The target is a YlbF family regulator, and the binder is a nanobody.

Target sequence: MSVEQASPDEQAAIEDLGRELGERIAQTQEYERFETAREAVQRDEEVQAKIDEFEQLRAEFMQARETGQATNSGLQKVQEAQDELHSMPVMSEFLDAQDDLTDTLEAVNEAISEPLAVDFGGEAGGCCQD

Starting nanobody, numbered sequentially: QVQLVESGGGVVQAGGSLRLSCAASGSFSSDDILAWYRQAPGNVRRLVAAIFNGDEDGNYEDSVRGRFTISRDNAENTVSLQMNSLKPEDTAIYYCNVIRLFKKFVFYRDSWGQGTQVTVSS

Here is the predicted structure of the unmutated complex.
Amino acid sequence: MSVEQASPDEQAAIEDLGRELGERIAQTQEYERFETAREAVQRDEEVQAKIDEFEQLRAEFMQARETGQATNSGLQKVQEAQDELHSMPVMSEFLDAQDDLTDTLEAVNEAISEPLAVDFGGEAGGCCQD
Amino acid sequence: QVQLVESGGGVVQAGGSLRLSCAASGSFSSDDILAWYRQAPGNVRRLVAAIFNGDEDGNYEDSVRGRFTISRDNAENTVSLQMNSLKPEDTAIYYCNVIRLFKKFVFYRDSWGQGTQVTVSS
């Protein structure tokens, strides 16, 4: 295999391939399912109220940890709120769709990384970390 | 996705000791909370002990404080629960799991293994 320094035109071509890959991923059934499910979560007032409840309990626990006052009971309340949220049908569908999309993205990352000496998508590989 | 497998349960006399172990098939982040839970017959699963990945000390349910010790071995990618002075009330199926407090814009699904049975006879 011949190794050559990339010219500005070669770098632009690589970036175009990356953009095309992103567009192709956006057209997959996994991505469309994920976006539909995410919108359903955003529109559902009951799910949004449960998210707010979970986030308030989490914030209270993290504040207690900072002051050395964290308790097992406090952590359990956060976990119970998370479990209730995740059991709601709209949220459960979102989590299923997220899992499927993540599997697809991991497979793409492996395909890109195979010819490289590095893990291409390492710490930046999550589909939902915008 | 991290898979967790519990082991080390068994039958022991009151006052005895057991050490539970939890092996992970993936890696943990520095923000993960490693935890042991238990579920007695007819009851909900409850948090027994938890430890942040970077901490030396754990948090404990009041009924086990001073008797149980949670510890982590990063080299072996395991979390353990040393249970001393066991009582019949400690009889339960014990589970380990990871608690990931919400990172902005990310939600994680937990999954549960089969657990390991601990039975304390009087």
């Amino acid at each position: 295999m011949s190794v050559e320094q990339a010219s500005p035109d070669e770098q632009a071509a690589i970036e175009d391939l990356g953009r095309e890959l992103g567009e192709r991923i956006a057209q997959t059934q996994e991505y469309e399912r994920f976006e539909t499910a995410r919108e359903a979560v955003q529109r559902d007032e009951e799910v949004q109220a449960k998210i707010d409840e979970f986030e308030q309990l989490r914030a209270e626990f993290m504040q207690a940890r900072e002051t050395g006052q964290a308790t097992n009971s406090g952590l359990q309340k956060v976990q119970e709120a998370q479990d209730e949220l995740h059991s709601m049908p709209v949220m459960s569908e979102f989590l299923d769709a997220q899992d499927d999309l993540t599997d697809t993205l991991e497979a793409v990352n492996e395909a890109i990384s195979e010819p490289l000496a590095v893990d291409f998508g390492g710490e930046a590989g999550g589909c939902c970390q915008d | 996705q991290v898979q967790l497998v519990e082991s080390g349960g068994g039958v022991v006399q009151a006052g005895g000791s057991l050490r539970l172990s939890c092996a992970a098939s993936g890696s943990f982040s520095s923000d993960d909370i490693l935890a042991w839970y238990r579920q007695a017959p007819g009851n909900v699963r409850r948090l027994v002990a938890a430890i942040f990945n970077g901490d030396e000390d754990g948090n404990y349910e009041d009924s086990v404080r001073g008797r149980f010790t949670i510890s982590r071995d990063n080299a072996e990618n395991t979390v353990s629960l040393q249970m001393n002075s066991l009582k019949p009330e400690d009889t339960a199926i014990y589970y380990c799991n990871v608690i990931r407090l919400f990172k902005k814009f990310v939600f994680y699904r937990d999954s549960w293994g089969q657990g390991t049975q601990v039975t304390v006879s009087s």

Every structure and change in binding described here is predicted, not measured.

## Round 1: Phe102→His

The binder's Phe102, in CDR3, rests against the target's Phe54 and Glu55. With histidine in its place, computed binding goes up, and the substitution is kept.

His102 only grazes target Arg58, and binder Leu47 loses a backbone hydrogen bond to target Asn72. These contacts do not explain the gain.

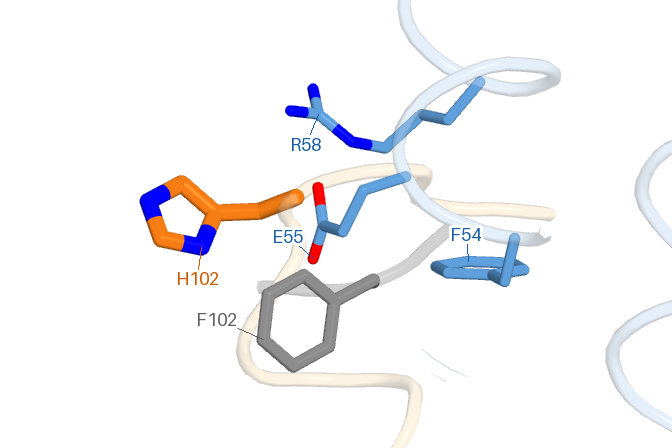
Phe102→His, with the old side chain in gray, the new one in orange, and target Phe54, Glu55 and Arg58 in blue. In every panel, a dashed line is a polar contact in that particular model; the description keeps to bonds found in a majority of the models.

## Round 2: Phe52→Asn and Phe107→Trp

In CDR2, Phe52 covers a target patch that includes Phe61, Arg65 and Leu75. In CDR3, Phe107 sits against target Ile51, Met91 and Phe94. The pair of substitutions scores above the best design so far, and both carry forward.

Asn52 merely brushes Arg65, while Trp107 retains the old contacts and reaches target Val41 and Gln129. The larger ring probably fills this hydrophobic site better, though neither substitution is tested alone.

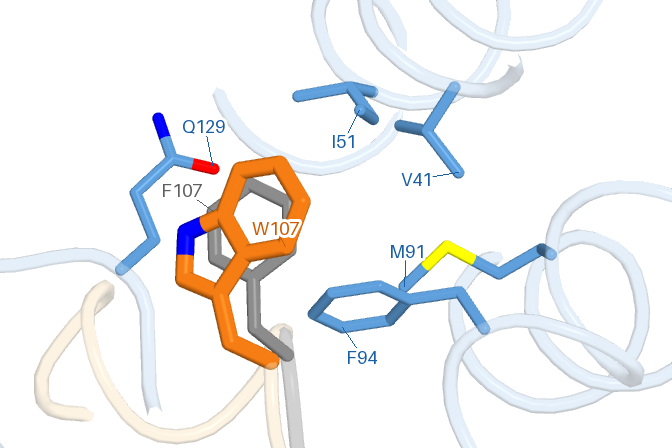
Phe107→Trp among target Val41, Ile51, Met91 and Phe94.

## Round 3: Tyr108→Lys

Tyr108, in CDR3, lightly touches target Gln82, His86, Leu95, Gln98 and Cys128. The modelled interaction gets weaker with lysine, so tyrosine stays.

Lys108 lies against target Asp130. Despite the opposite charges, a flexible chain may suit this surface less well than a broad ring.

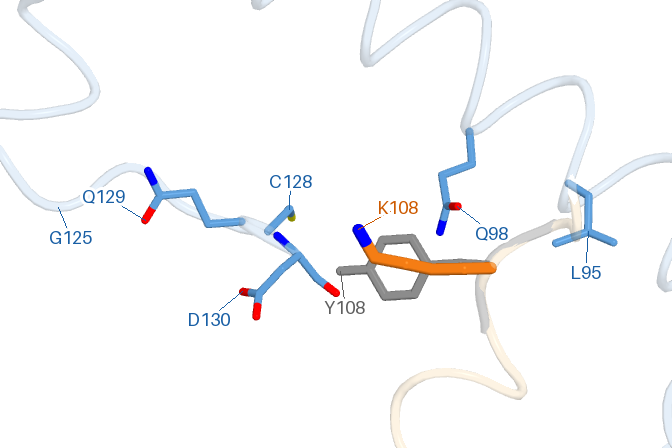
Tyr108→Lys near target Leu95, Gln98, Cys128 and Asp130.

## Round 4: Lys104→Arg and Val106→Lys

Within CDR3, Lys104 has no lasting target contact, whereas Val106 leans on target Phe54 and forms a backbone hydrogen bond to His86. Computed binding goes down sharply, and the pair is discarded.

The variant cannot be placed reliably on the target. One possible cause is the charge introduced beside hydrophobic Phe54.

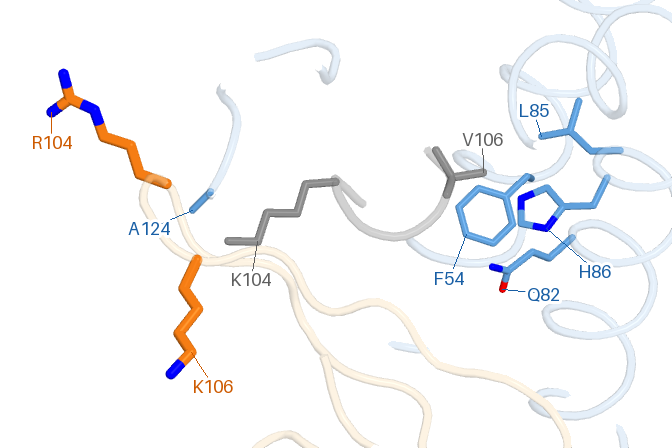
Val106→Lys and Lys104→Arg, overlaid on the earlier design's pose near target Phe54, Leu85 and His86.

## Round 5: Lys104→Arg and Tyr108→Lys

The binder's Lys104 again starts without a steady partner, and Tyr108 skims the surface around target Leu95. This combination is inferior by the score and is dropped.

Both new residues make only glancing contacts, including with target Gln129 and Asp130. The loss is milder than in round 4, which hints that Lys106 is the greater problem there.

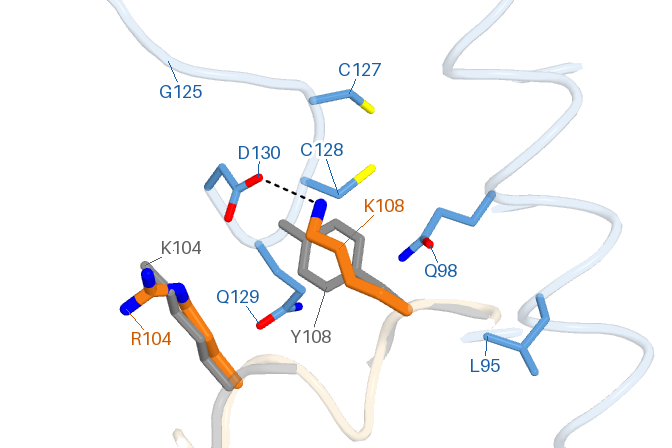
Tyr108→Lys and Lys104→Arg near target Leu95, Gln98, Gln129 and Asp130.

## Round 6: His102→Gly

The binder's His102 has just a faint contact with target Arg58. Glycine scores below it, so histidine remains.

Gly102 makes no consistent contact, although binder Asn52 gains some with target Phe61, Arg65 and Asn72. Glycine may leave CDR3 too flexible, a cost that contacts alone would not show.

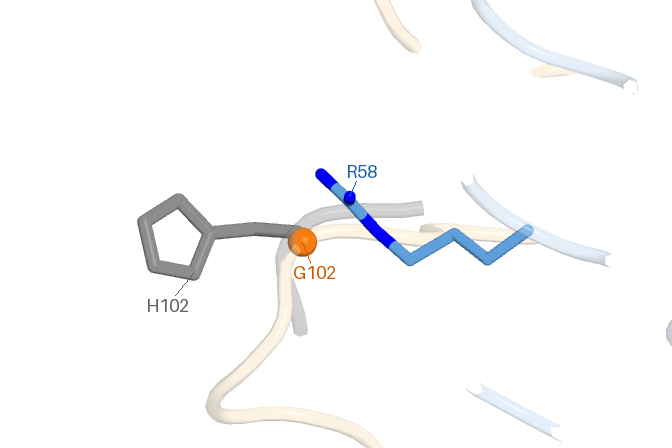
His102→Gly beside target Arg58.

## Round 7: Tyr108→Lys and Asp110→Ser

Binder Tyr108 lies loosely by target Leu95 and Gln98, while binder Asp110 sits close to another negative charge, target Asp83. Replacing both weakens the modelled interaction, and neither change is kept.

Ser110 removes the like-charge pairing but finds no partner, Lys108 touches the target only lightly, and binder Ile99 loses contact with target Gln79. Any relief from repulsion seems too small to offset losing the tyrosine.

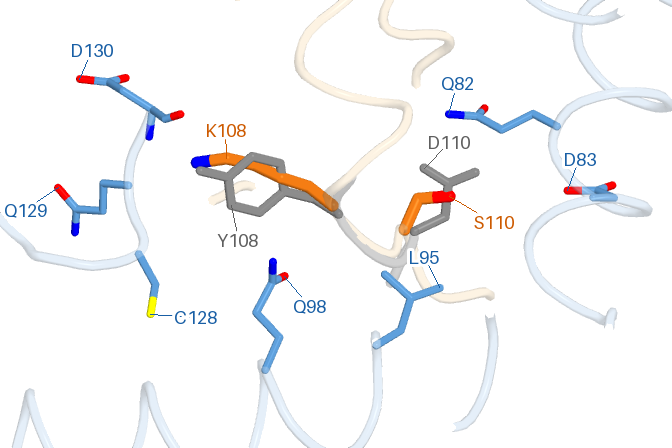
Tyr108→Lys and Asp110→Ser near target Asp83, Leu95 and Gln98.

## Round 8: Asn59→His and Arg109→Asn

Asn59, in CDR2, makes a backbone hydrogen bond to target Asn72. Arg109, in CDR3, forms salt bridges with target Asp96 and Asp99, lies along Leu95 and bonds to the backbone of Ser92. The variant scores far below the best design so far and is set aside.

No dependable bound arrangement emerges. Short, neutral asparagine cannot replace arginine's salt bridges, a plausible cause, but His59 may contribute.

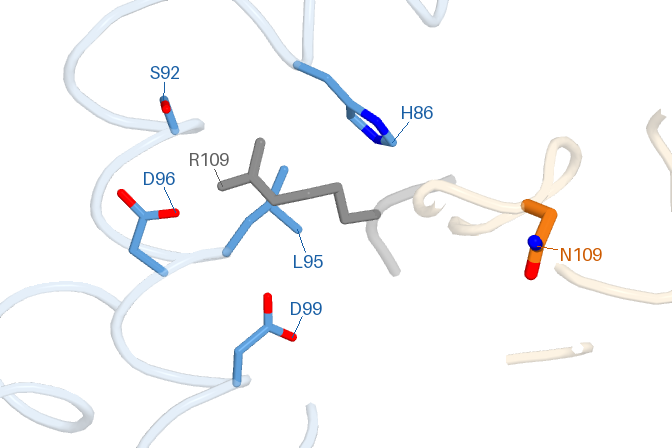
Arg109→Asn, overlaid on the earlier design's pose near target Ser92, Leu95, Asp96 and Asp99.

## Round 9: Asn59→Ser and Tyr108→Val

These substitutions shrink binder Asn59, which bonds to target Asn72, and binder Tyr108, which grazes the area around target Gln98. Computed binding goes down, so both original residues stay.

Ser59 still hydrogen-bonds to Asn72, but Val108 falls short of Gln98 and Cys128. Binder Asp31 also loses its backbone bond to target Arg65. The missing ring may again matter.

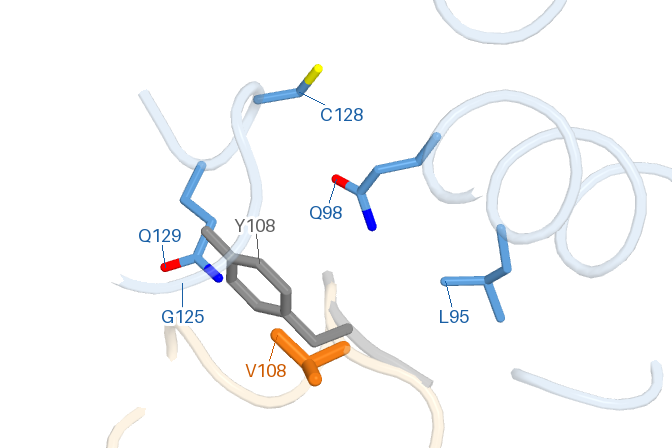
Tyr108→Val near target Leu95, Gln98 and Cys128.

## Round 10: Asn52→Asp and Lys103→Gln

Binder Asn52 scarcely meets target Arg65, and Lys103, in CDR3, rests on target Arg58. After both substitutions the modelled interaction is essentially unchanged, and the best design so far stands.

Asp52 forms a salt bridge with Arg65, while Gln103 maintains the Arg58 contact. Either the bridge adds little or the glutamine cancels its benefit.

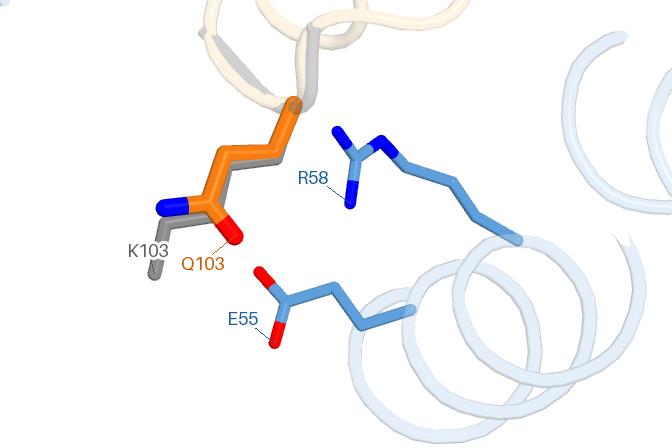
Lys103→Gln beside target Glu55 and Arg58.

## Round 11: Lys103→Pro and Val106→Ser

The binder's Lys103 and Val106 contact target Arg58 and Phe54, respectively. With proline and serine there, the design is far inferior by the score and goes no further.

Both contacts survive, and Pro103 adds target Glu55, though binder Asn59 loses its bond to target Asn72. That hardly explains so large a drop. Proline may strain the loop, or polar serine may suit Phe54 poorly.

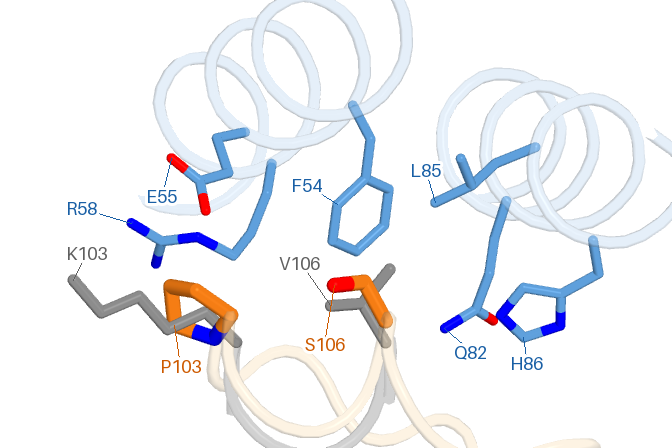
Val106→Ser and Lys103→Pro near target Phe54, Glu55, Arg58 and His86.

## Round 12: Ile33→Tyr and Asn52→Asp

Ile33, in CDR1, sits against target Phe61, Arg65 and Leu75, while binder Asn52 just reaches Arg65. The modelled interaction gets stronger, and this becomes the best design so far.

Tyr33 keeps the same partners. Arg65 now forms salt bridges with binder Asp52 and Asp31, plus a backbone hydrogen bond with binder Ser30. Since Asp52 brings no net gain in round 10, the tyrosine may help, alone or by organizing these groups around the arginine.

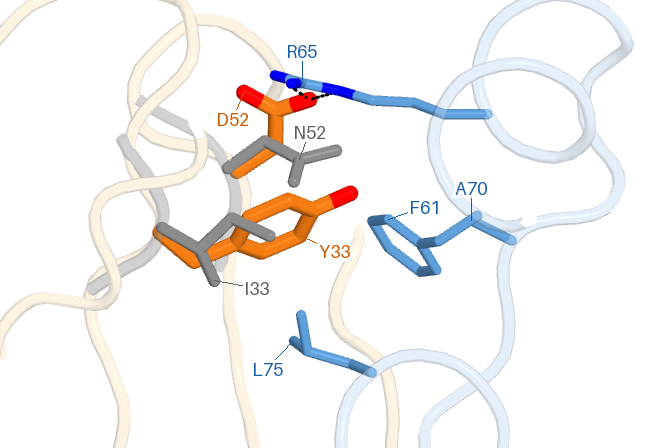
Ile33→Tyr and Asn52→Asp beside target Phe61, Arg65 and Leu75.

## Round 13: Val106→Lys and Asp110→Ser

In the updated binder, Val106 still meets target Phe54, and Asp110 still neighbors target Asp83. Computed binding goes down steeply when both are replaced, so the pair is rejected.

Lys106 actually gains salt bridges to target Glu55 and Asp130, while Ser110 has no stable contact. The cost of drawing a charge out of water beside target Ile51 and Phe54 may outweigh those bridges.

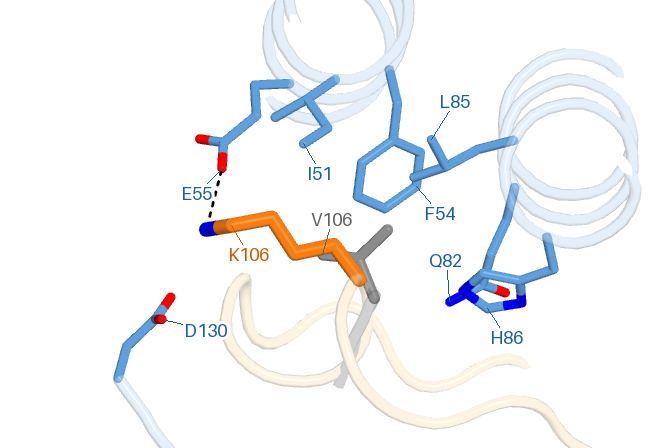
Val106→Lys among target Ile51, Phe54, Glu55 and Asp130.

## Round 14: Val106→Ser and Tyr108→Lys

Binder Val106 rests on target Phe54, and Tyr108 now lies against target Gln98 and Gln129. The double substitution scores far below the best design so far and is not retained.

Ser106 keeps the backbone bond to target His86 but loses Phe54, and Lys108 only brushes His86. Lost packing at both positions is the likely reason.

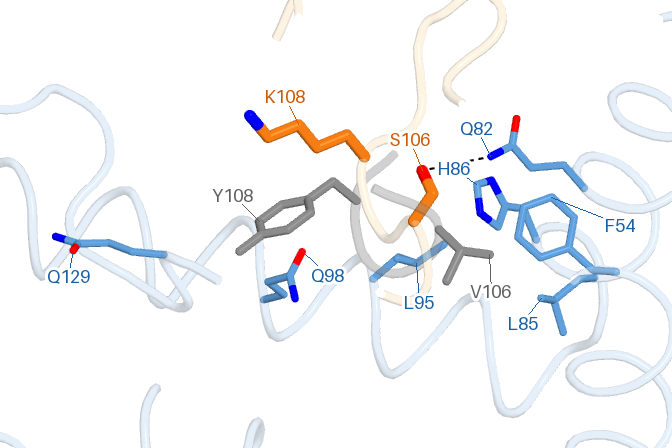
Val106→Ser and Tyr108→Lys near target Phe54, His86, Gln98 and Gln129.

## Round 15: Tyr33→Phe and Leu101→Ser

Binder Tyr33 contacts target Phe61, Arg65 and Leu75. Leu101, in CDR3, nestles against target Phe61 and Met62, with a backbone hydrogen bond to Arg58. The modelled interaction gets much weaker, and neither substitution is adopted.

The variant's position on the target is too uncertain to assign contacts. Losing leucine's hydrophobic bulk seems the likelier cause, though the tyrosine hydroxyl could also matter.

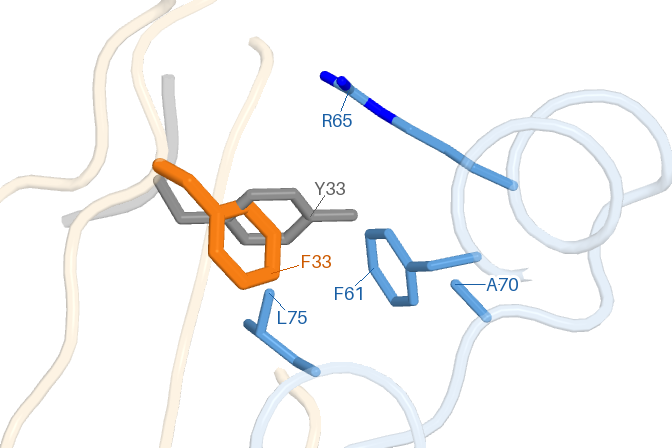
Tyr33→Phe, overlaid on the earlier design's pose near target Phe61, Arg65 and Leu75.

## What the predictions favor

The best design overall carries Ile33→Tyr, Phe52→Asp (by way of asparagine), Phe102→His and Phe107→Trp. It scores far above the start, with a confidently predicted interface.

Final sequence: QVQLVESGGGVVQAGGSLRLSCAASGSFSSDDYLAWYRQAPGNVRRLVAAIDNGDEDGNYEDSVRGRFTISRDNAENTVSLQMNSLKPEDTAIYYCNVIRLHKKFVWYRDSWGQGTQVTVSS

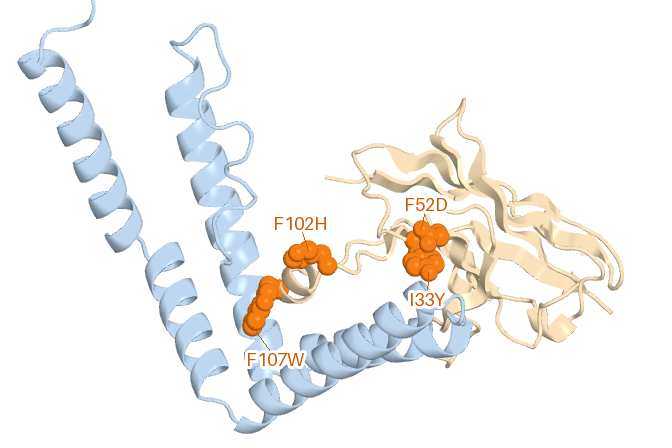
The final complex, with the target in pale blue, the binder in pale orange and side chains that differ from the start as orange spheres.

The predictions favor hydrophobic side chains against the target's helices: binder Trp107 among Val41, Ile51, Met91 and Phe94, binder Val106 on Phe54, and binder Leu101 and Tyr33 around Phe61. They also favor complementary charges, with binder Asp31 and Asp52 at target Arg65, and binder Arg109 at target Asp96 and Asp99. Most of these preferences are inferred from paired substitutions. Single substitutions support histidine over phenylalanine or glycine at binder position 102, and tyrosine over lysine at 108.

On the binder, the predictions argue against lysine or serine at 106, removing the ring at 108 and, less certainly, proline at 103 or small polar replacements for Leu101 and Arg109. A new salt bridge alone does not ensure better computed binding, especially where it puts a charge beside a hydrophobic patch.